Designing a nanobody against a Nitrosotalea UspA domain protein

The nanobody covers a mostly helical surface of the target, a UspA domain protein from Nitrosotalea. Two helical stretches and nearby loops present a mixture of hydrophobic, polar and charged side chains. All structures and binding outcomes here come from computation, not measurement.

Target sequence: MFKHIFVPYDGSNYSKHAFQVALEIATKFGSKITLVTCLFRPPEDESFYISEHIKNMDSLKNNAIIDLARLQEIAKVNKISADVHVMSCNSAVEALTTFANSNKVDLIVMGTRGNTGFKPLLLGSVSIGVSQHATCPILLVK

Starting nanobody: QVQLQESGGGLVQAGGSLRLSCAASGSISSDDWVGWYRQAPGKQREFVAISLTNQNVYAGSVKGRFTISRDNAKNTVYLQMNSLEPEDTAVYYCNVDSDYGDYWGQGTQVTVSA

Structure prediction before any mutation:
């Protein structure tokens, strides 16, 4: 039980706390962790500058990769196997629940809220939506 | 905007100790991750120690010899380095990872002679 833990991560202190809790659980159960960052584009911003949007998305992907690599390093030092993924998504709830179901995740550990710097991502509403649609236990971390 | 300033580096003989300090210009939240990284000449910057809110995590090469701590009242992060080895020679960087940004100091040189 709890052999594959899924941790949505957006760089907020809420998602950092979720990762910390996931590490403690993984240590006790011998679990592996999968970390996922969803990158979203607000529909309003899509209409303006395609080349500027492409550059902005590349920067966000690179930053996400760097952040997830840091978490992967922390997991490695704790002797926990951690896989990392960056996804471009239209719906956080759909993307996260589909990924968890497809990868046979048996626990989701996520923050109750998200990063205020990436304003389309409100983990308050995403955490509610994921808990309504996930097929495995969820642990919400404050 | 937070600015970080490291101090306490210098030259020390193998087996010696140093204590690095990192002063922050603004408040460090108890929820922030704080850490130390280092970069030896010709190498990539590497993780040394990070203080999560519920545990401290150390690179294997420094575990048992180095201790990270913080004093939030003084907005200061510390790295106590004991049993220093020549392989610990590097520029040491302080890091604060907060909701408002990922902040880095300019570094302090630590040189360990045989």
């Amino acid at each position: 039980m709890f052999k594959h833990i899924f941790v949505p991560y957006d760089g907020s202190n809420y998602s950092k706390h979720a990762f910390q809790v996931a590490l403690e659980i993984a240590t006790k159960f011998g679990s592996k962790i999968t970390l996922v960052t969803c990158l979203f584009r607000p529909p309003e911003d899509e209409s303006f500058y395609i080349s500027e949007h492409i550059k902005n998305m590349d920067s966000l992907k690179n930053n996400a990769i760097i952040d997830l690599a840091r978490l992967q390093e922390i997991a490695k030092v704790n002797k926990i196997s951690a896989d990392v993924h960056v996804m471009s998504c239209n719906s956080a709830v759909e993307a996260l629940t589909t990924f968890a179901n497809s990868n046979k995740v048996d626990l989701i550990v996520m923050g109750t809220r998200g990063n205020t710097g990436f304003k389309p991502l409100l983990l308050g509403s995403v955490s509610i939506g994921v808990s309504q649609h996930a097929t495995c236990p969820i642990l919400l971390v404050k | 905007q937070v600015q970080l300033q490291e101090s306490g580096g210098g030259l020390v003989q193998a087996g010696g100790s140093l204590r690095l300090s990192c002063a922050a210009s603004g408040s460090i939240s108890s929820d922030d991750w704080v850490g130390w990284y280092r970069q030896a000449p010709g190498k990539q910057r590497e993780f040394v120690a990070i203080s999560l809110t519920n545990q401290n995590v150390y690179a294997g090469s420094v575990k048992g010899r180095f201790t990270i701590s913080r004093d939030n009242a003084k907005n200061t992060v510390y790295l106590q380095m004991n049993s220093l080895e020549p392989e610990d020679t590097a520029v040491y960087y302080c890091n604060v990872d907060s909701d408002y940004g990922d902040y880095w100091g300019q570094g302090t040189q630590v040189t360990v002679s045989a």

Residues are numbered sequentially along each chain, not by an antibody scheme. Each design makes one mutation in the parent sequence, the best nanobody so far, and is compared with it.

Problem. The nanobody's N95, in CDR3, only grazes target R70. What follows from changing N to I at position 95?

Solution. Predicted binding is improved, and this design becomes the parent sequence. I95 still only grazes R70. Nanobody D99 gains packing against target S12, while D31 and D97 lose backbone hydrogen bonds to target N13 and K16. The benefit may be indirect, since isoleucine suits a β-strand and could steady the base of CDR3.

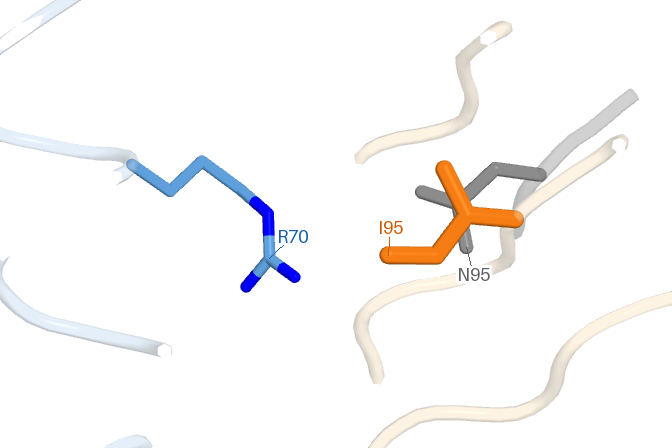
N to I at position 95 beside R70, with the old side chain gray, the new one orange and target residues blue. Here and below, any dashes link polar atoms that lie close in one sampled model; the description keeps to bonds found in a majority of the models.

Problem. In CDR2, N54 hydrogen-bonds to target Q20 and E24 and rests against Q20. How does N to L at position 54 fare?

Solution. The design is expected to be a much weaker binder. L54 still lies against Q20 and bonds to it through the backbone, but the E24 bond disappears, as does nanobody W33's bond to Q20. Leucine apparently offers too little in exchange for the amide's polar contacts.

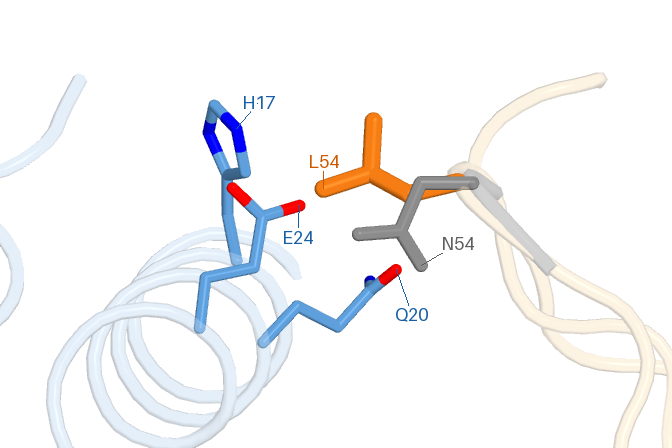
N to L at position 54, with target H17, Q20 and E24.

Problem. W33, in CDR1, lies against target K16, F19, Q20, L71 and I74 and hydrogen-bonds to Q20. What does W to D at position 33 do?

Solution. Predicted binding is sharply reduced, and the complex cannot be modelled reliably. A small, charged side chain probably cannot replace a broad ring on this largely hydrophobic patch.

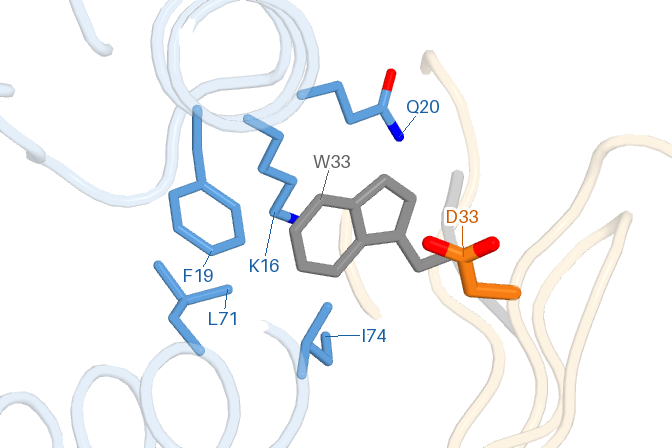
W to D at position 33, with target K16, F19, Q20, L71 and I74.

Problem. Y100, in CDR3, has no lasting contact with the target. What is the effect of Y to N at position 100?

Solution. Predicted binding is essentially unchanged, and the parent sequence keeps Y100. Asparagine finds no regular partner either, suggesting that this side chain contributes little to the interface.

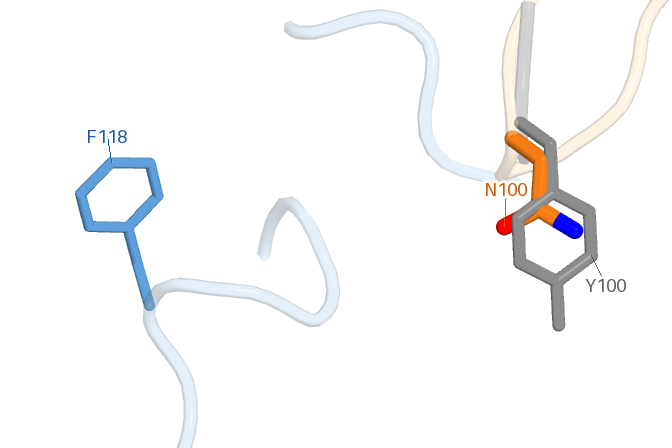
Y to N at position 100, with target F118.

Problem. D32, in CDR1, hydrogen-bonds to target N13. What happens with D to Q at position 32?

Solution. The mutation is predicted to diminish binding greatly, and the nanobody's placement becomes uncertain. The short, charged aspartate may help shape the loop beside W33, though the contacts do not establish a cause.

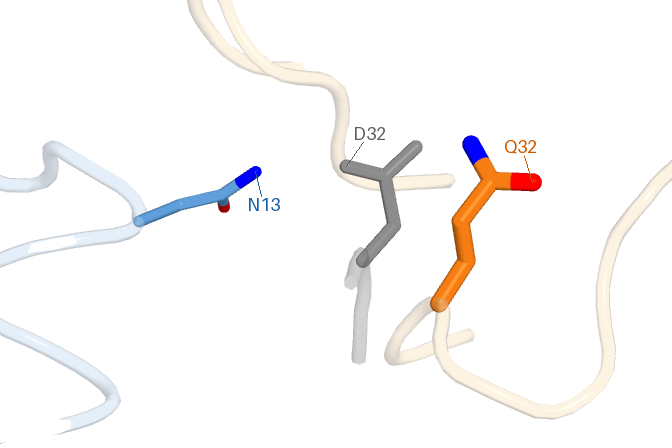
D to Q at position 32, with target N13.

Problem. S98, in CDR3, brushes target G11, N13 and K16. How does S to H at position 98 affect binding?

Solution. Predicted binding is reduced. H98 only skims G11 and K16, while nanobody D32 loses its bond to target N13 and D99 its packing on target S12. The larger ring may nudge its neighbours out of place.

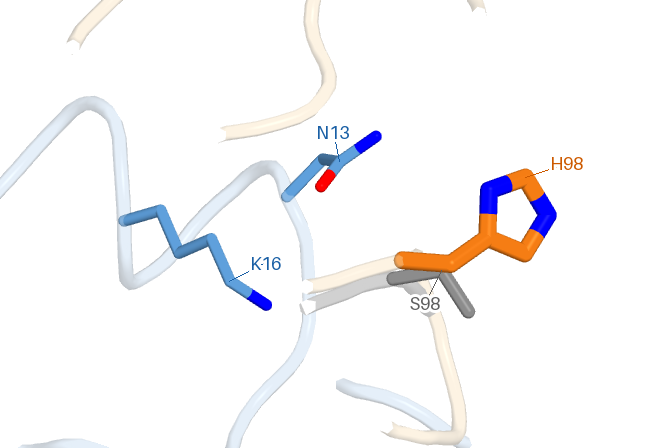
S to H at position 98, with target N13 and K16.

Problem. L52, in CDR2, rests against target Q20 and I74. What comes of L to I at position 52?

Solution. A much weaker binder is expected, and no dependable model of the complex emerges. The two residues are equal in size, but isoleucine branches closer to the backbone, so shape probably matters as well as hydrophobicity.

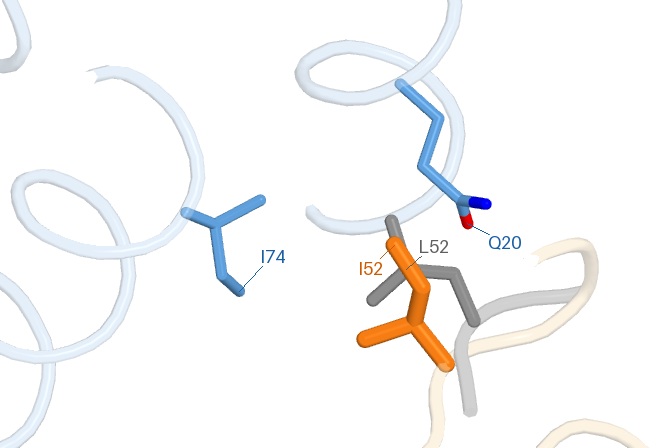
L to I at position 52, with target Q20 and I74.

Problem. The parent sequence still has N54, bonded to target Q20 and E24. What does N to W at position 54 do?

Solution. This mutation is predicted to boost binding and is carried forward. W54 lies against Q20 without asparagine's hydrogen bonds. Nanobody Q55, D97 and D99 gain hydrogen bonds to target N78, K16 and N13, respectively, while D32 releases N13 and W33 releases Q20. The broad ring may repay the lost bonds as leucine could not, by covering more surface and resettling the loops.

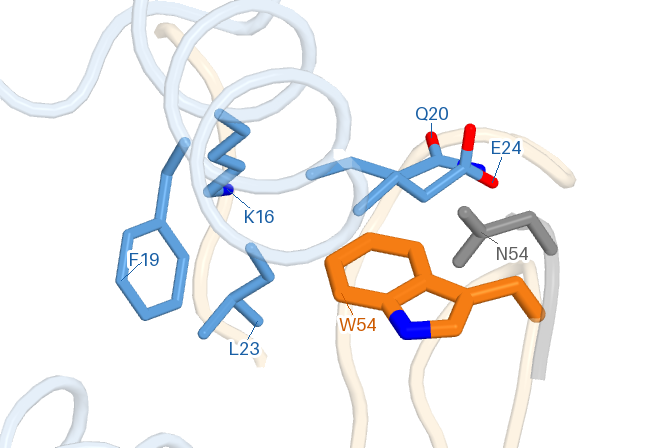
N to W at position 54, with target K16, F19, Q20, L23 and E24.

Problem. W33 now sits against target K16, F19, L71 and I74. How does W to Y at position 33 fare?

Solution. Predicted binding is greatly reduced. Y33 touches K16 and I74 but misses F19 and L71. Nanobody D97 gains packing on target R70, and D99 loses it on S12. A single ring seems too small to span the patch.

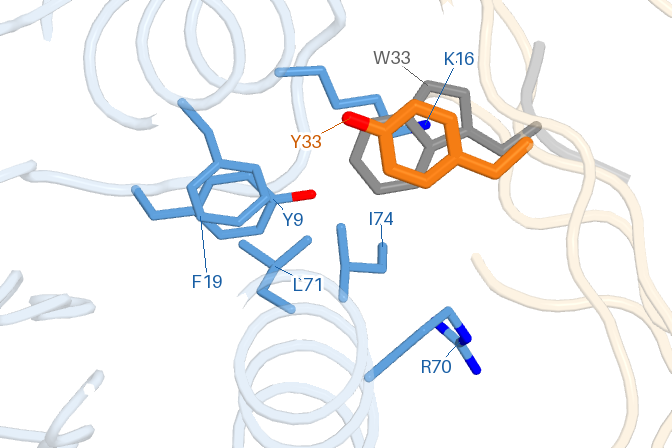
W to Y at position 33, with target Y9, K16, F19, R70, L71 and I74.

Problem. W54 lies against target Q20. What follows from W to I at position 54?

Solution. The design is expected to be a far weaker binder. I54 touches Q20 and E24 and forms a backbone hydrogen bond to Q20. Nanobody W33, L52 and T53 also gain contacts with Q20, while D99 loses a bond to target N13. The added contacts do not explain the decline, but as with leucine, a branched chain seems a poor substitute for a flat ring.

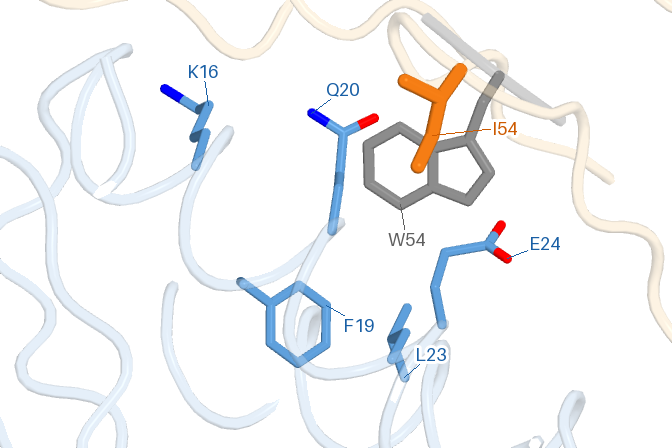
W to I at position 54, with target K16, F19, Q20, L23 and E24.

Problem. I50, in CDR2, presses against target R70. What is the effect of I to T at position 50?

Solution. Predicted binding is heavily reduced, leaving no trustworthy arrangement of the two proteins. Threonine keeps the branching but is smaller and polar, so it probably fails to cover the hydrocarbon stem of the arginine.

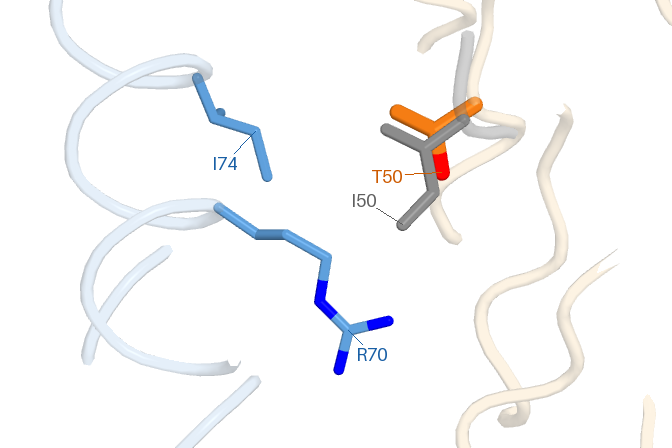
I to T at position 50, with target R70 and I74.

Problem. D102, in CDR3, forms a salt bridge with target R70 and lies near the similarly charged target D67. What does D to G at position 102 do?

Solution. It is predicted to diminish binding severely. G102 makes no sustained contact, and nanobody D99 slips off target S12. The salt bridge likely outweighs any repulsion from D67, and glycine may also loosen the loop.

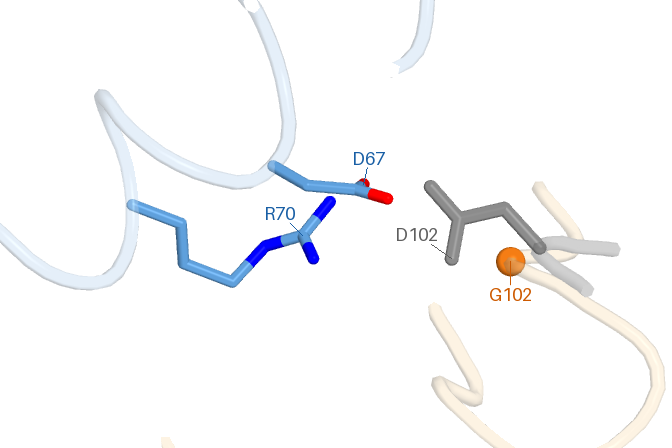
D to G at position 102, with target D67 and R70.

Problem. Q55, in CDR2, hydrogen-bonds to target N78. What happens with Q to F at position 55?

Solution. A weaker binder is expected. F55 leaves N78 for target Q20, L23 and E24. Nanobody D31, W33 and F47 gain contacts with target H17, Q20 and V77, respectively, but Y37 and I50 lose R70 and D99 loses packing on N13. The ring may draw the nanobody into a less favorable position.

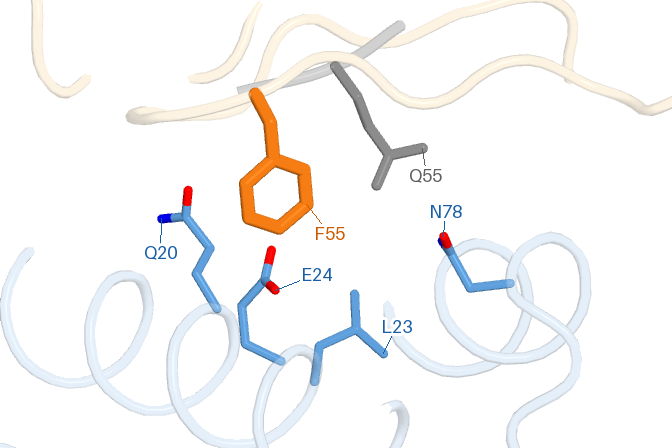
Q to F at position 55, with target Q20, L23, E24 and N78.

Problem. The parent sequence retains I50 against target R70. How does I to S at position 50 fare?

Solution. Predicted binding is strongly reduced. S50 has no stable contact with the target. Nanobody Y37 and Q55 lose hydrogen bonds to target R70 and N78, and D99 leaves S12, although W33 regains Q20 and F47 meets V77. Together with threonine, this suggests that the position needs hydrophobic bulk.

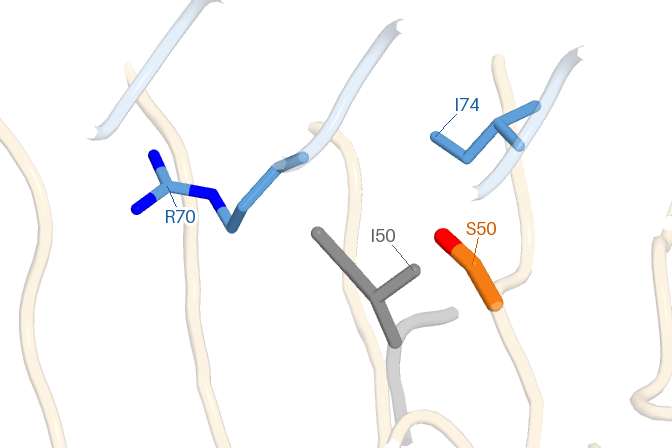
I to S at position 50, with target R70 and I74.

Problem. T53, in CDR2, makes only glancing contact with target Q20. What comes of T to Y at position 53?

Solution. The design is expected to be a much weaker binder. Y53 lies against target H17 and Q20 and hydrogen-bonds to Q20, so its contacts do not account for the result. The large ring might strain CDR2.

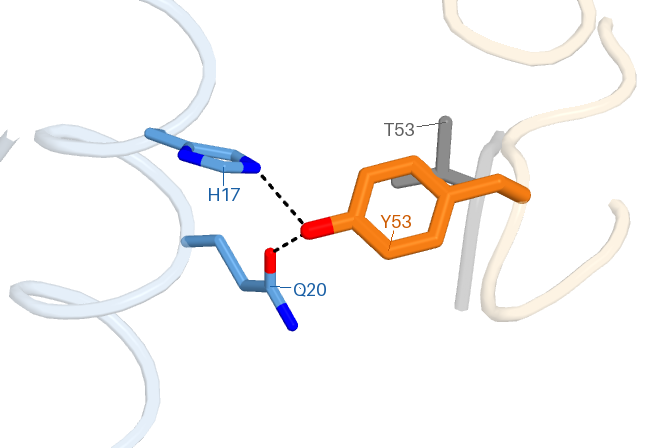
T to Y at position 53, with target H17 and Q20.

Problem. W33 remains against target K16, F19, L71 and I74. What does W to P at position 33 do?

Solution. The mutation is predicted to diminish binding drastically, and the nanobody finds no well-defined position. Like aspartate and tyrosine, proline probably covers too little of the patch, and it also constrains the backbone.

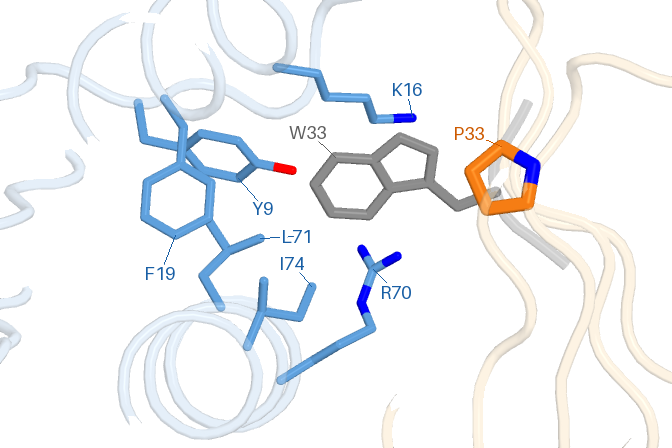
W to P at position 33, with target Y9, K16, F19, R70, L71 and I74.

Problem. D99, in CDR3, rests against target S12 and N13 and hydrogen-bonds to N13, including its backbone. What follows from D to Q at position 99?

Solution. Predicted binding is improved, and the mutation is kept. Q99 stays against S12 and N13 but trades the N13 bonds for a backbone hydrogen bond to target N115. A longer, neutral side chain may sit more comfortably here and let CDR3 approach that target loop.

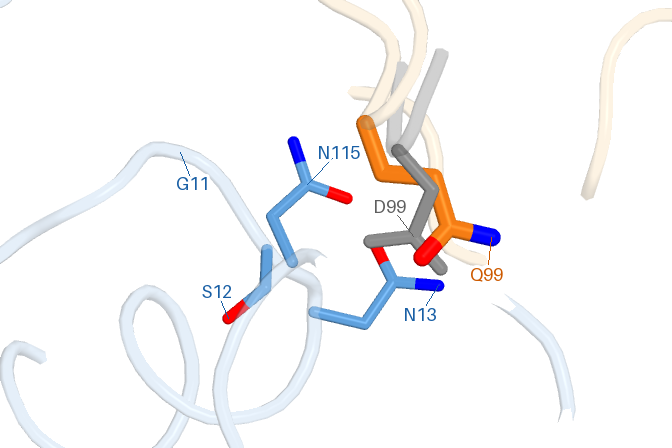
D to Q at position 99, with target G11, S12, N13 and N115.

The best design combines N to I at position 95, N to W at position 54 and D to Q at position 99. It is expected to be a much stronger binder than the starting nanobody, and its interface is modelled with confidence.

Final nanobody: QVQLQESGGGLVQAGGSLRLSCAASGSISSDDWVGWYRQAPGKQREFVAISLTWQNVYAGSVKGRFTISRDNAKNTVYLQMNSLEPEDTAVYYCIVDSQYGDYWGQGTQVTVSA

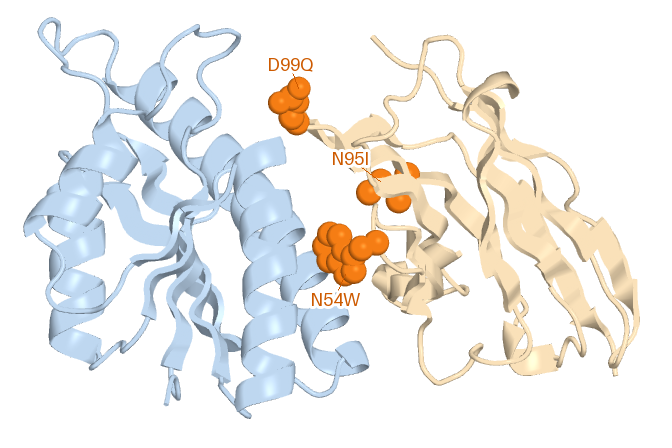
The final complex, with the target pale blue, the nanobody pale orange and side chains that differ from the start as orange spheres.

Against this target, the predictions favor a hydrophobic centre. Nanobody W33 covers target K16, L71 and I74, with I50 against R70 and I74, L52 against I74, and W54 against F19 and Q20. Tryptophan is the preferred residue among those tried at both 33 and 54.

Around that centre, the predictions favor charged and polar partners. Nanobody D102 pairs with target R70, supported by D97 and Y37, which are untested. Glutamine suits position 55, facing target N78, and position 99, beside target S12 and N13. Isoleucine is favored at 95 despite little direct contact, while 100 accepts tyrosine or asparagine.

The predictions argue against shrinking W33, placing small polar residues at 50, using leucine or isoleucine at 54, or removing the acid at 102. They also disfavor rings at 53, 55 and 98, and even the modest changes of D to Q at position 32 and L to I at position 52.